Side-chain changes in a minibinder against a Myxococcus lipoprotein

The binder covered a patch of strands and loops on a Myxococcus lipoprotein, where aromatic and aliphatic side chains lay beside a few polar groups.

Target sequence: MRIGGSCQGINQYGYCTGDTWVRCDSQEGVVALNCGPGQCRRIAADGSGACRCGSIDANGVCGSATGASVANPRVHFTCATSADVLIASNCATETNSSAGFCSTFVTAFGHQTSCFCNTCSVPNAAGQCRSLCSNPSDCRYFATGNFHTCGF

Starting binder sequence: MSINEKRVNRIIRQIKKFGGNLKKTLAWLDRKYSSETLRELVRFLKNSKDEYRQSAKIYIQLALVRR

Co-folded model of the target and the binder:
């Protein structure tokens, strides 16, 4: 559920109120996600915390800012496995691109997720979006992850 | 066995050690190999039919462009 309003008083992790994780999304403002019974884990006395990871591992999943499965997910959720809490990163912020989105792709090593600037494009070390493809015609769609990449 | 074949085999083993984790793999590739070497490996893997080699190519391409 999107609450809106000021993120004042919400740290980089968010906080638990009951089973609800309230956090500041860097693009959408204050958002809330129900973690399920007993699944919002407090990490400090001030209520700082997040949802436990559940089935989400360090490779992560893509979703909306409220964790919903959507056609164009903007948020990359990963597990901080040692703390067993989710970390949410908005891909528009992470890629420094307003078109930034989160995509899943399948490899022989398993499912992977990442933020992309847009199709076949990711940020370099300087924060500039660069194409994965020397040749634009090599940018191809991989339906499993609903993303484009090069070299298949 | 060529040097590039040895490098690809090492990369595949390391990705397996990381459980396929993208962030760990990209950080390791960034430390281990120059951009010139990674570009050469992408060319070496261009027409490979092997699933592990094709998957490794994805990681290598991502490492290159993120530099």
């Amino acid at each position: 559920m999107r609450i809106g309003g000021s993120c004042q008083g919400i740290n980089q992790y968010g906080y638990c109120t009951g089973d609800t994780w309230v956090r500041c999304d860097s693009q959408e403002g204050v958002v809330a996600l129900n973690c399920g019974p007993g699944q919002c884990r407090r990490i400090a006395a001030d209520g700082s915390g997040a949802c436990r990871c559940g089935s989400i591992d360090a490779n992560g999943v893509c979703g909306s800012a409220t964790g919903a499965s959507v056609a164009n997910p903007r948020v990359h959720f990963t597990c901080a496995t040692s703390a067993d809490v989710l970390i949410a990163s908005n891909c528009a912020t992470e890629t420094n691109s307003s078109a930034g989105f989160c995509s899943t792709f399948v490899t022989a090593f398993g499912h992977q997720t990442s933020c992309f600037c847009n199709t076949c494009s990711v940020p370099n070390a300087a924060g500039q979006c660069r194409s994965l493809c020397s040749n634009p015609s090599d940018c191809r769609y991989f339906a499993t992850g609903n993303f484009h990449t090069c070299g298949f | 066995m060529s040097i590039n074949e040895k490098r690809v085999n090492r990369i595949i083993r390391q990705i397996k050690k990381f459980g396929g984790n993208l962030k760990k793999t990209l950080a390791w590739l960034d430390r281990k190999y120059s951009s010139e070497t990674l570009r050469e490996l992408v060319r070496f893997l261009k027409n490979s039919k092997d699933e592990y080699r094709q998957s490794a190519k994805i990681y290598i391409q991502l490492a290159l462009v993120r530099r």

In the 67-residue starting binder, I12, I15 and K16 of helix 1 and Y52, S55 and Y59 of helix 4 surrounded target F109, and the end of helix 4 reached target L132. All structures and outcomes were computed predictions, not measurements. Each design was built from and compared with the best so far, called the baseline.

When I15->A, E51->P and V65->A were modeled in design 1, the complex was stabilized, and all three entered the baseline. A15 still met target F109, and position 51 still only grazed target A108. A65 kept target L132 but gave up V122 and R130. Binder I58 gained target F147, while S55 lost its packing against target A108. Smaller side chains may have let the helices settle differently, though no change was isolated.

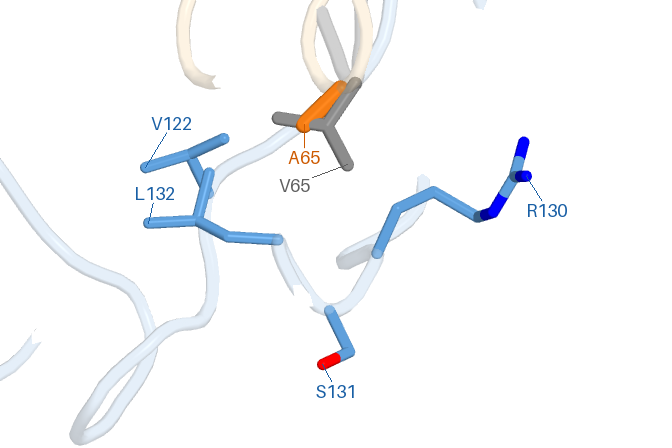
V65->A is shown near target V122, R130 and L132, with the old side chain gray, the new one orange and target residues blue. Dashes in these pictures mark polar contacts in a single prediction; the description keeps to bonds found in a majority of the models.

Once I12->W and Y52->V were in design 2, predicted affinity was much lower. W12 reached target A108 as well as F109, but V52 lost the tyrosine's packing against both. Contacts shifted elsewhere too, and binder N21 lost its hydrogen bond to target N59. Together the changes probably distorted the pocket around target F109.

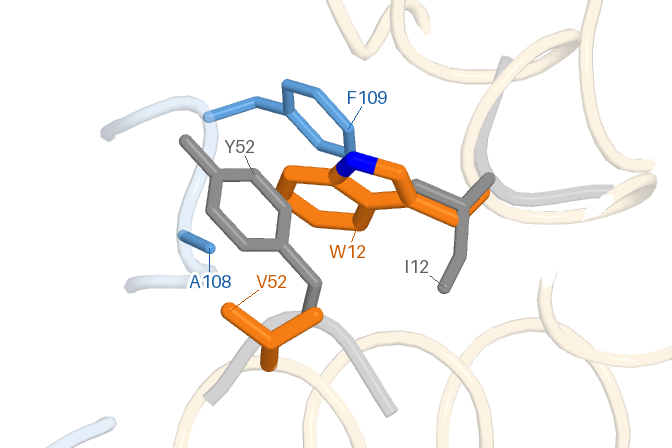
I12->W and Y52->V are shown with target A108 and F109.

In design 3, the S55->Y, R66->Y and R67->V variant, the binder's predicted hold was far weaker, and no reliable complex emerged. S55 had lain against target T107 and F109 and hydrogen-bonded to the A108 backbone, a site where a ring may not have fitted. The two C-terminal changes could also have contributed.

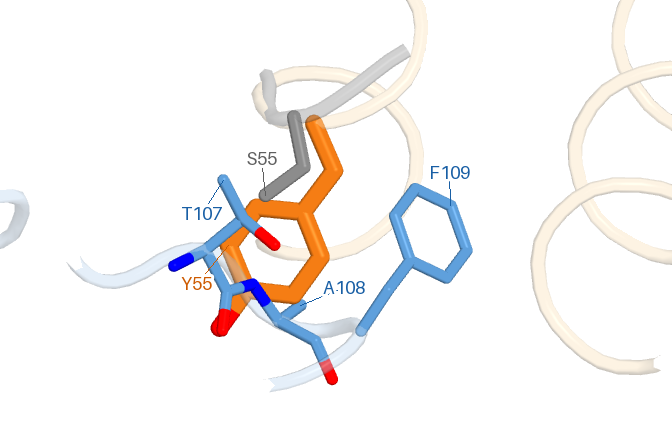
S55->Y is overlaid on the earlier pose beside target T107, A108 and F109.

With S55->R and R66->Y in design 4, predicted binding weakened sharply, and the binder's placement was uncertain. R66 had bonded to target A125 through its backbone, which tyrosine could also supply, so the long, charged arginine at 55 seemed the likelier cause.

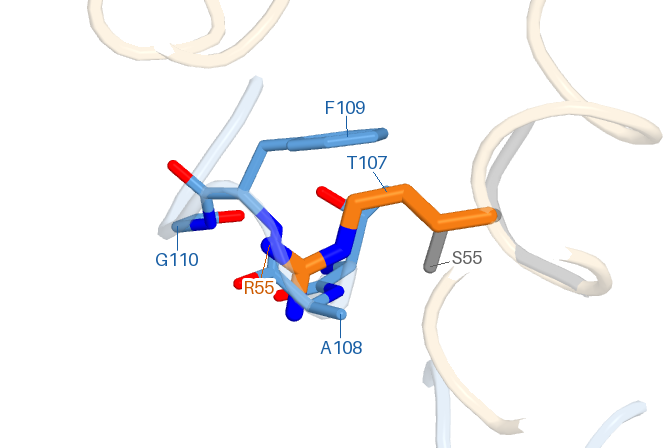
S55->R is overlaid on the earlier pose near target T107 through G110.

When K16->R and P51->G were modeled in design 5, the complex was destabilized. R16 lay against target F109 as lysine had, and position 51 stayed marginal, so the contacts did not explain the decline. Flexible glycine may have loosened the beginning of helix 4.

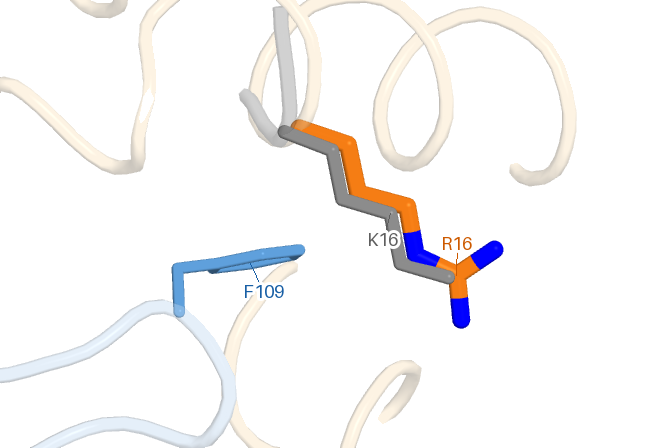
K16->R is shown beside target F109.

Once I12->M and S55->L were in design 6, expected affinity was far lower, with no dependable binding mode. Both original residues had touched target F109. Leucine added bulk and removed the serine hydroxyl, a plausible penalty so near the target backbone, although methionine's share was unknown.

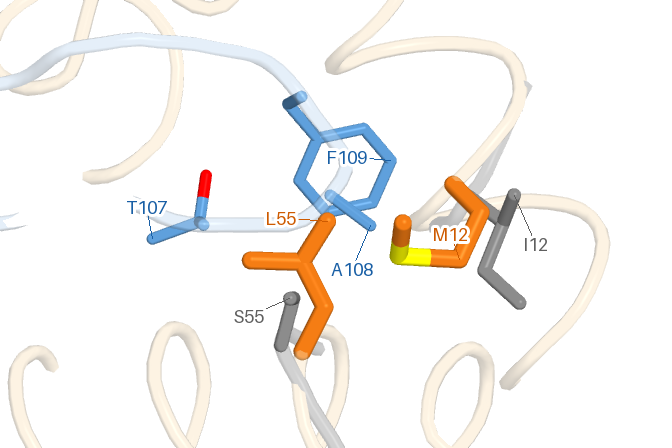
S55->L and I12->M are overlaid on the earlier pose by target T107, A108 and F109.

In design 7, carrying Y59->F and R67->F, the modeled hold on the target was weaker. F59 stayed against target F109 but lacked the hydroxyl that had hydrogen-bonded to target T107 and Q112. Position 67 remained peripheral, so those lost bonds were the likelier explanation, though neighboring packing also shifted.

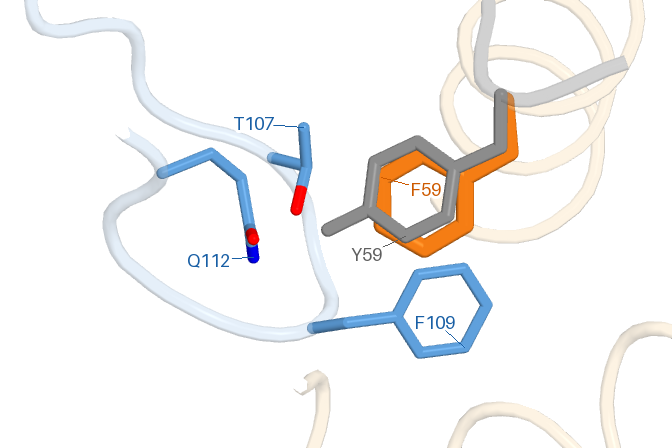
Y59->F is shown with target T107, F109 and Q112.

With A15->I and A65->V in design 8, computed binding weakened greatly, and the binder could not be placed reliably. Restoring these two starting residues showed that one or both alanines mattered, at least alongside P51. Beta-branched side chains may have fitted less well against target F109 or L132.

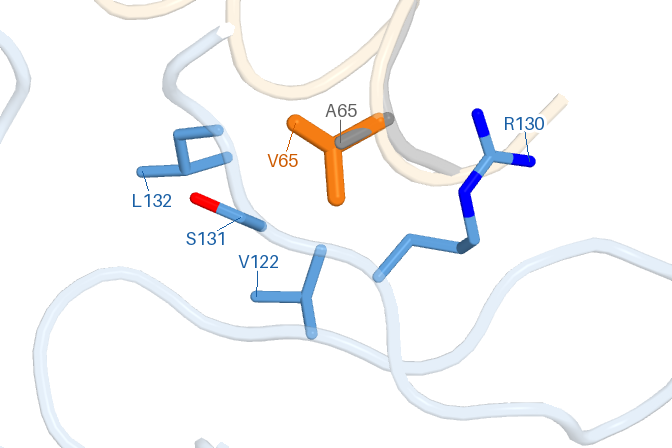
A65->V is overlaid on the earlier pose near target V122, R130 and L132.

When N47->G and K57->R were modeled in design 9, the complex was essentially unaffected, and neither was kept. Loop position 47 still only brushed target F152. R57, in helix 4, gained packing against that ring and a hydrogen bond to the target G151 backbone, but these additions brought no net benefit.

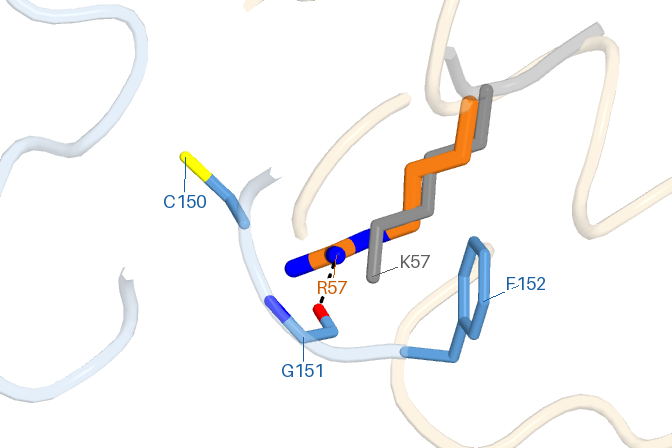
K57->R is shown with target C150, G151 and F152.

Once I58->L, Y59->W and R67->W were in design 10, predicted affinity was much lower, and no trustworthy arrangement was found. I58 had contacted target F142 and F147, while R67 had hardly engaged the target. Tryptophan at 59 may have been too large for the site by target T107 and Q112, and it lacked tyrosine's hydroxyl.

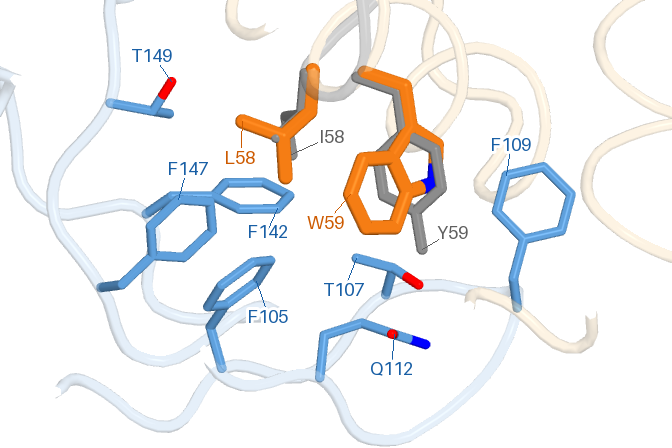
I58->L and Y59->W are overlaid on the earlier pose near target F105, T107, F109, Q112 and F147.

In design 11, the K16->R and I58->L variant, the computed hold was about the same, and the baseline stood. R16 remained on target F109. L58 kept target F147 and exchanged F142 for F105, which binder L22 released. Leucine was thus tolerated at 58, although opposing effects of the two changes could have canceled.

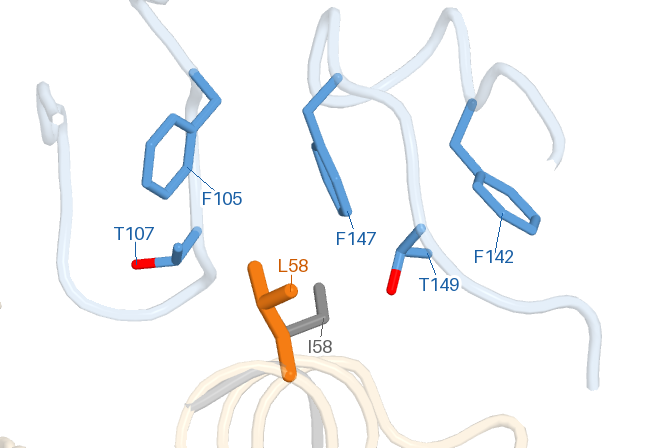
I58->L is shown with target F105, F142 and F147.

With A15->N and L22->M in design 12, predicted binding held steady, and neither was adopted. N15 still met target F109 despite its polarity. M22, in helix 2, kept target F105 and added packing against Q112, while the backbone hydrogen bonds of binder positions 20 and 22 moved from target Q112 to N59. Gains and losses apparently balanced.

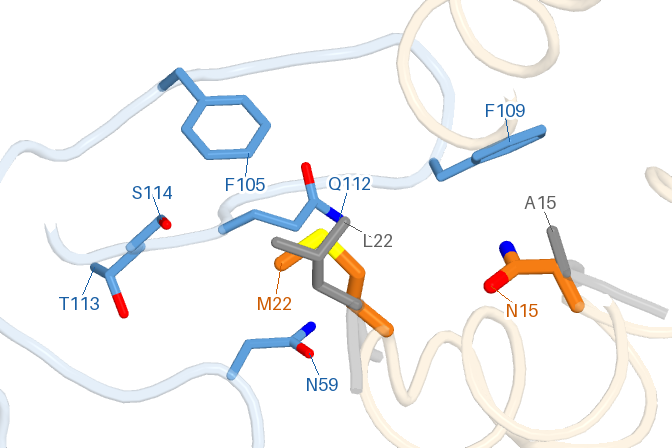
L22->M and A15->N are shown with target N59, F105, F109 and Q112.

When Q61->R and L62->I were modeled in design 13, the complex was stabilized, and both helix 4 changes were carried forward. Q61 had only skimmed the surface, whereas R61 hydrogen-bonded to the target L132 backbone and lay against C150. I62 preserved leucine's contact with target L132. Arginine's longer reach offered a plausible explanation, but it was not tested alone.

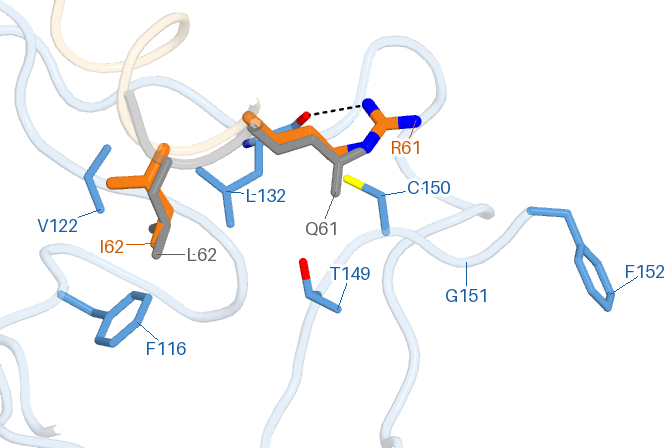
Q61->R and L62->I are shown with target L132, T149 and C150.

Once I62->M and R67->Q were in design 14, expected affinity was about unchanged, and the baseline was retained. M62 reached target F116 in addition to L132, but binder A65 lost its contact with the latter, possibly offsetting the gain. Position 67 stayed at the fringe.

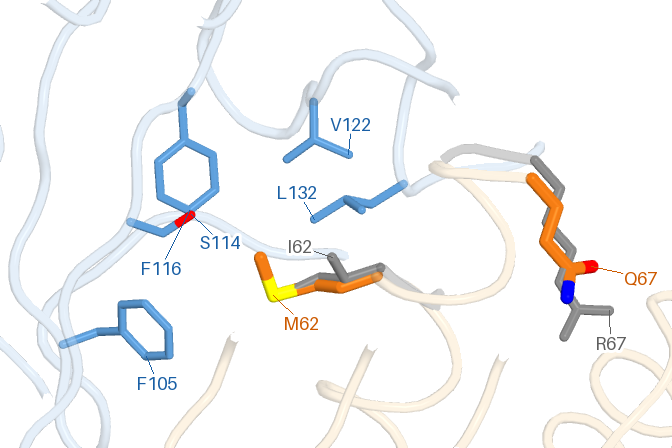
The I62->M and R67->Q variant is shown near target F116, V122 and L132.

In design 15, carrying G19->W and S55->N, the predicted hold was far weaker, and the binding geometry was unresolved. Loop residue G19 had sat just short of target N59, F109 and Q112. Tryptophan may have crowded that loop, or even asparagine may have been too large for the serine's site.

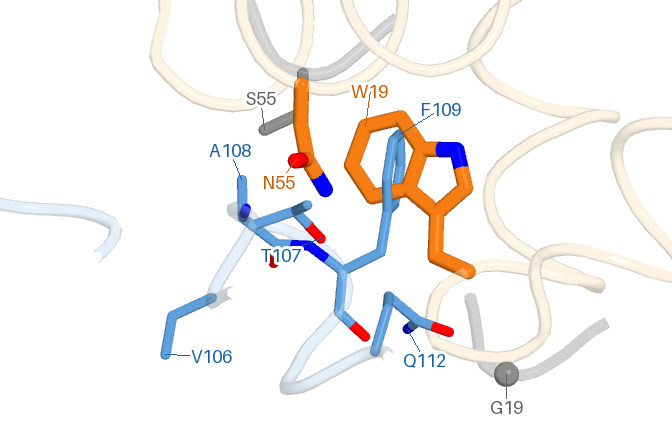
S55->N and G19->W are overlaid on the earlier pose near target A108, F109 and Q112.

With G20->S and L22->Q in design 16, modeled binding weakened severely, leaving no credible complex. Both original residues had made backbone hydrogen bonds to target Q112, and L22 had covered target F105. The loop may have needed glycine's conformational freedom, and polar glutamine may have suited that ring less than leucine or methionine did.

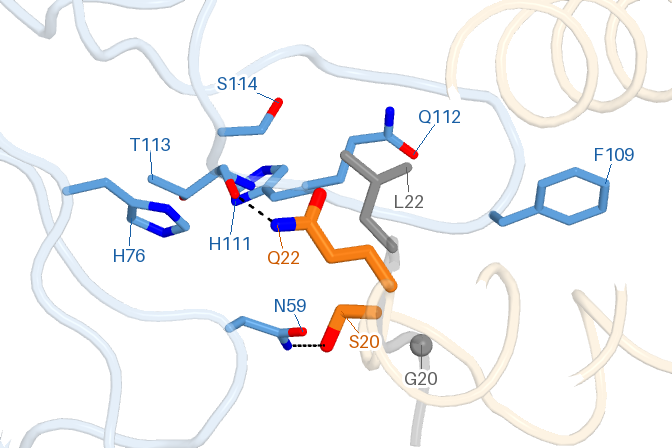
L22->Q and G20->S are shown with target N59, F109 and Q112.

When G20->Y and Y59->T were modeled in design 17, the complex was strongly destabilized, and its geometry became uncertain. Threonine was probably too short to replace tyrosine against target T107, F109 and Q112, while a ring at 20 may have strained the loop bonded to target Q112.

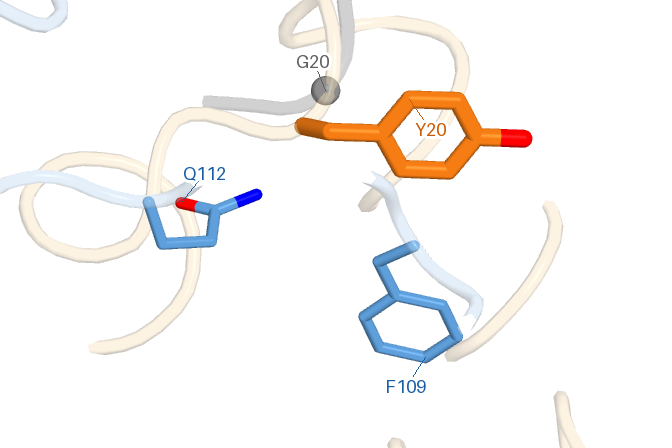
G20->Y is shown with target F109 and Q112.

Once K57->L and I58->L were in design 18, predicted affinity was higher, and both were kept. K57 had grazed target G151 and F152, and L57 made no consistent contact. L58 settled against target F105 and F147, where isoleucine had made little contact in this baseline. That hydrophobic packing may have outweighed the loss of R61's hydrogen bond and L22's contact with target F105. However, I58->L had brought no gain in design 11, so it could not take sole credit.

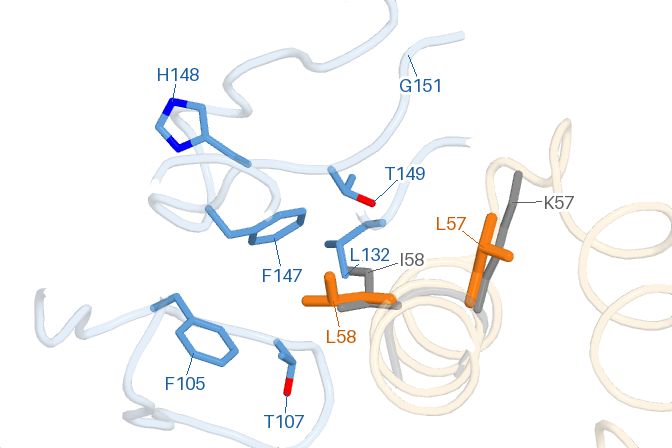
I58->L and K57->L are shown with target F105, F147, T149 and G151.

Design 18 was the best overall, with a confidently modeled interface and far better predicted binding than the start. It carried I15->A, E51->P, K57->L, I58->L, Q61->R, L62->I and V65->A.

Final binder sequence: MSINEKRVNRIIRQAKKFGGNLKKTLAWLDRKYSSETLRELVRFLKNSKDPYRQSALLYIRIALARR

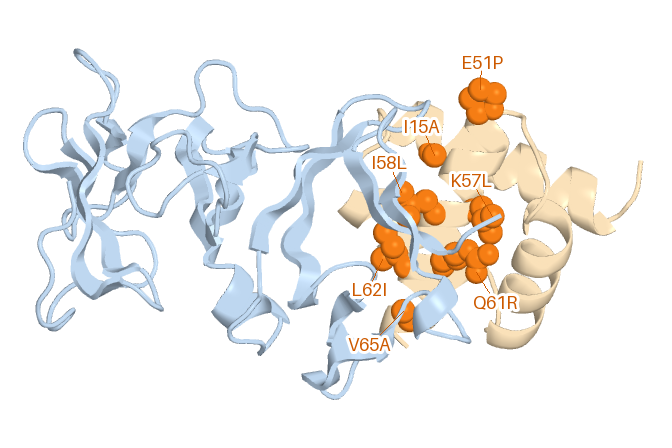
The final complex is shown with the target pale blue, the binder pale orange and side chains differing from the start as orange spheres.

The predictions favored enclosing target F109 with binder I12, A15, K16, Y52, S55 and Y59, with a small hydrogen-bonding serine at 55, tyrosines at 52 and 59, and glycine at 20 beside target Q112. Along helix 4, they favored leucine at 58 against target F105 and F147, paired with leucine at 57, and a long arginine at 61 against target C150. Target L132 was best served by a medium hydrophobic side chain at 62 and a small alanine at 65. They disfavored designs that enlarged position 55, replaced G20, Y52 or Y59, or restored branched residues at both 15 and 65, although each of these lessons came from changes made in combination.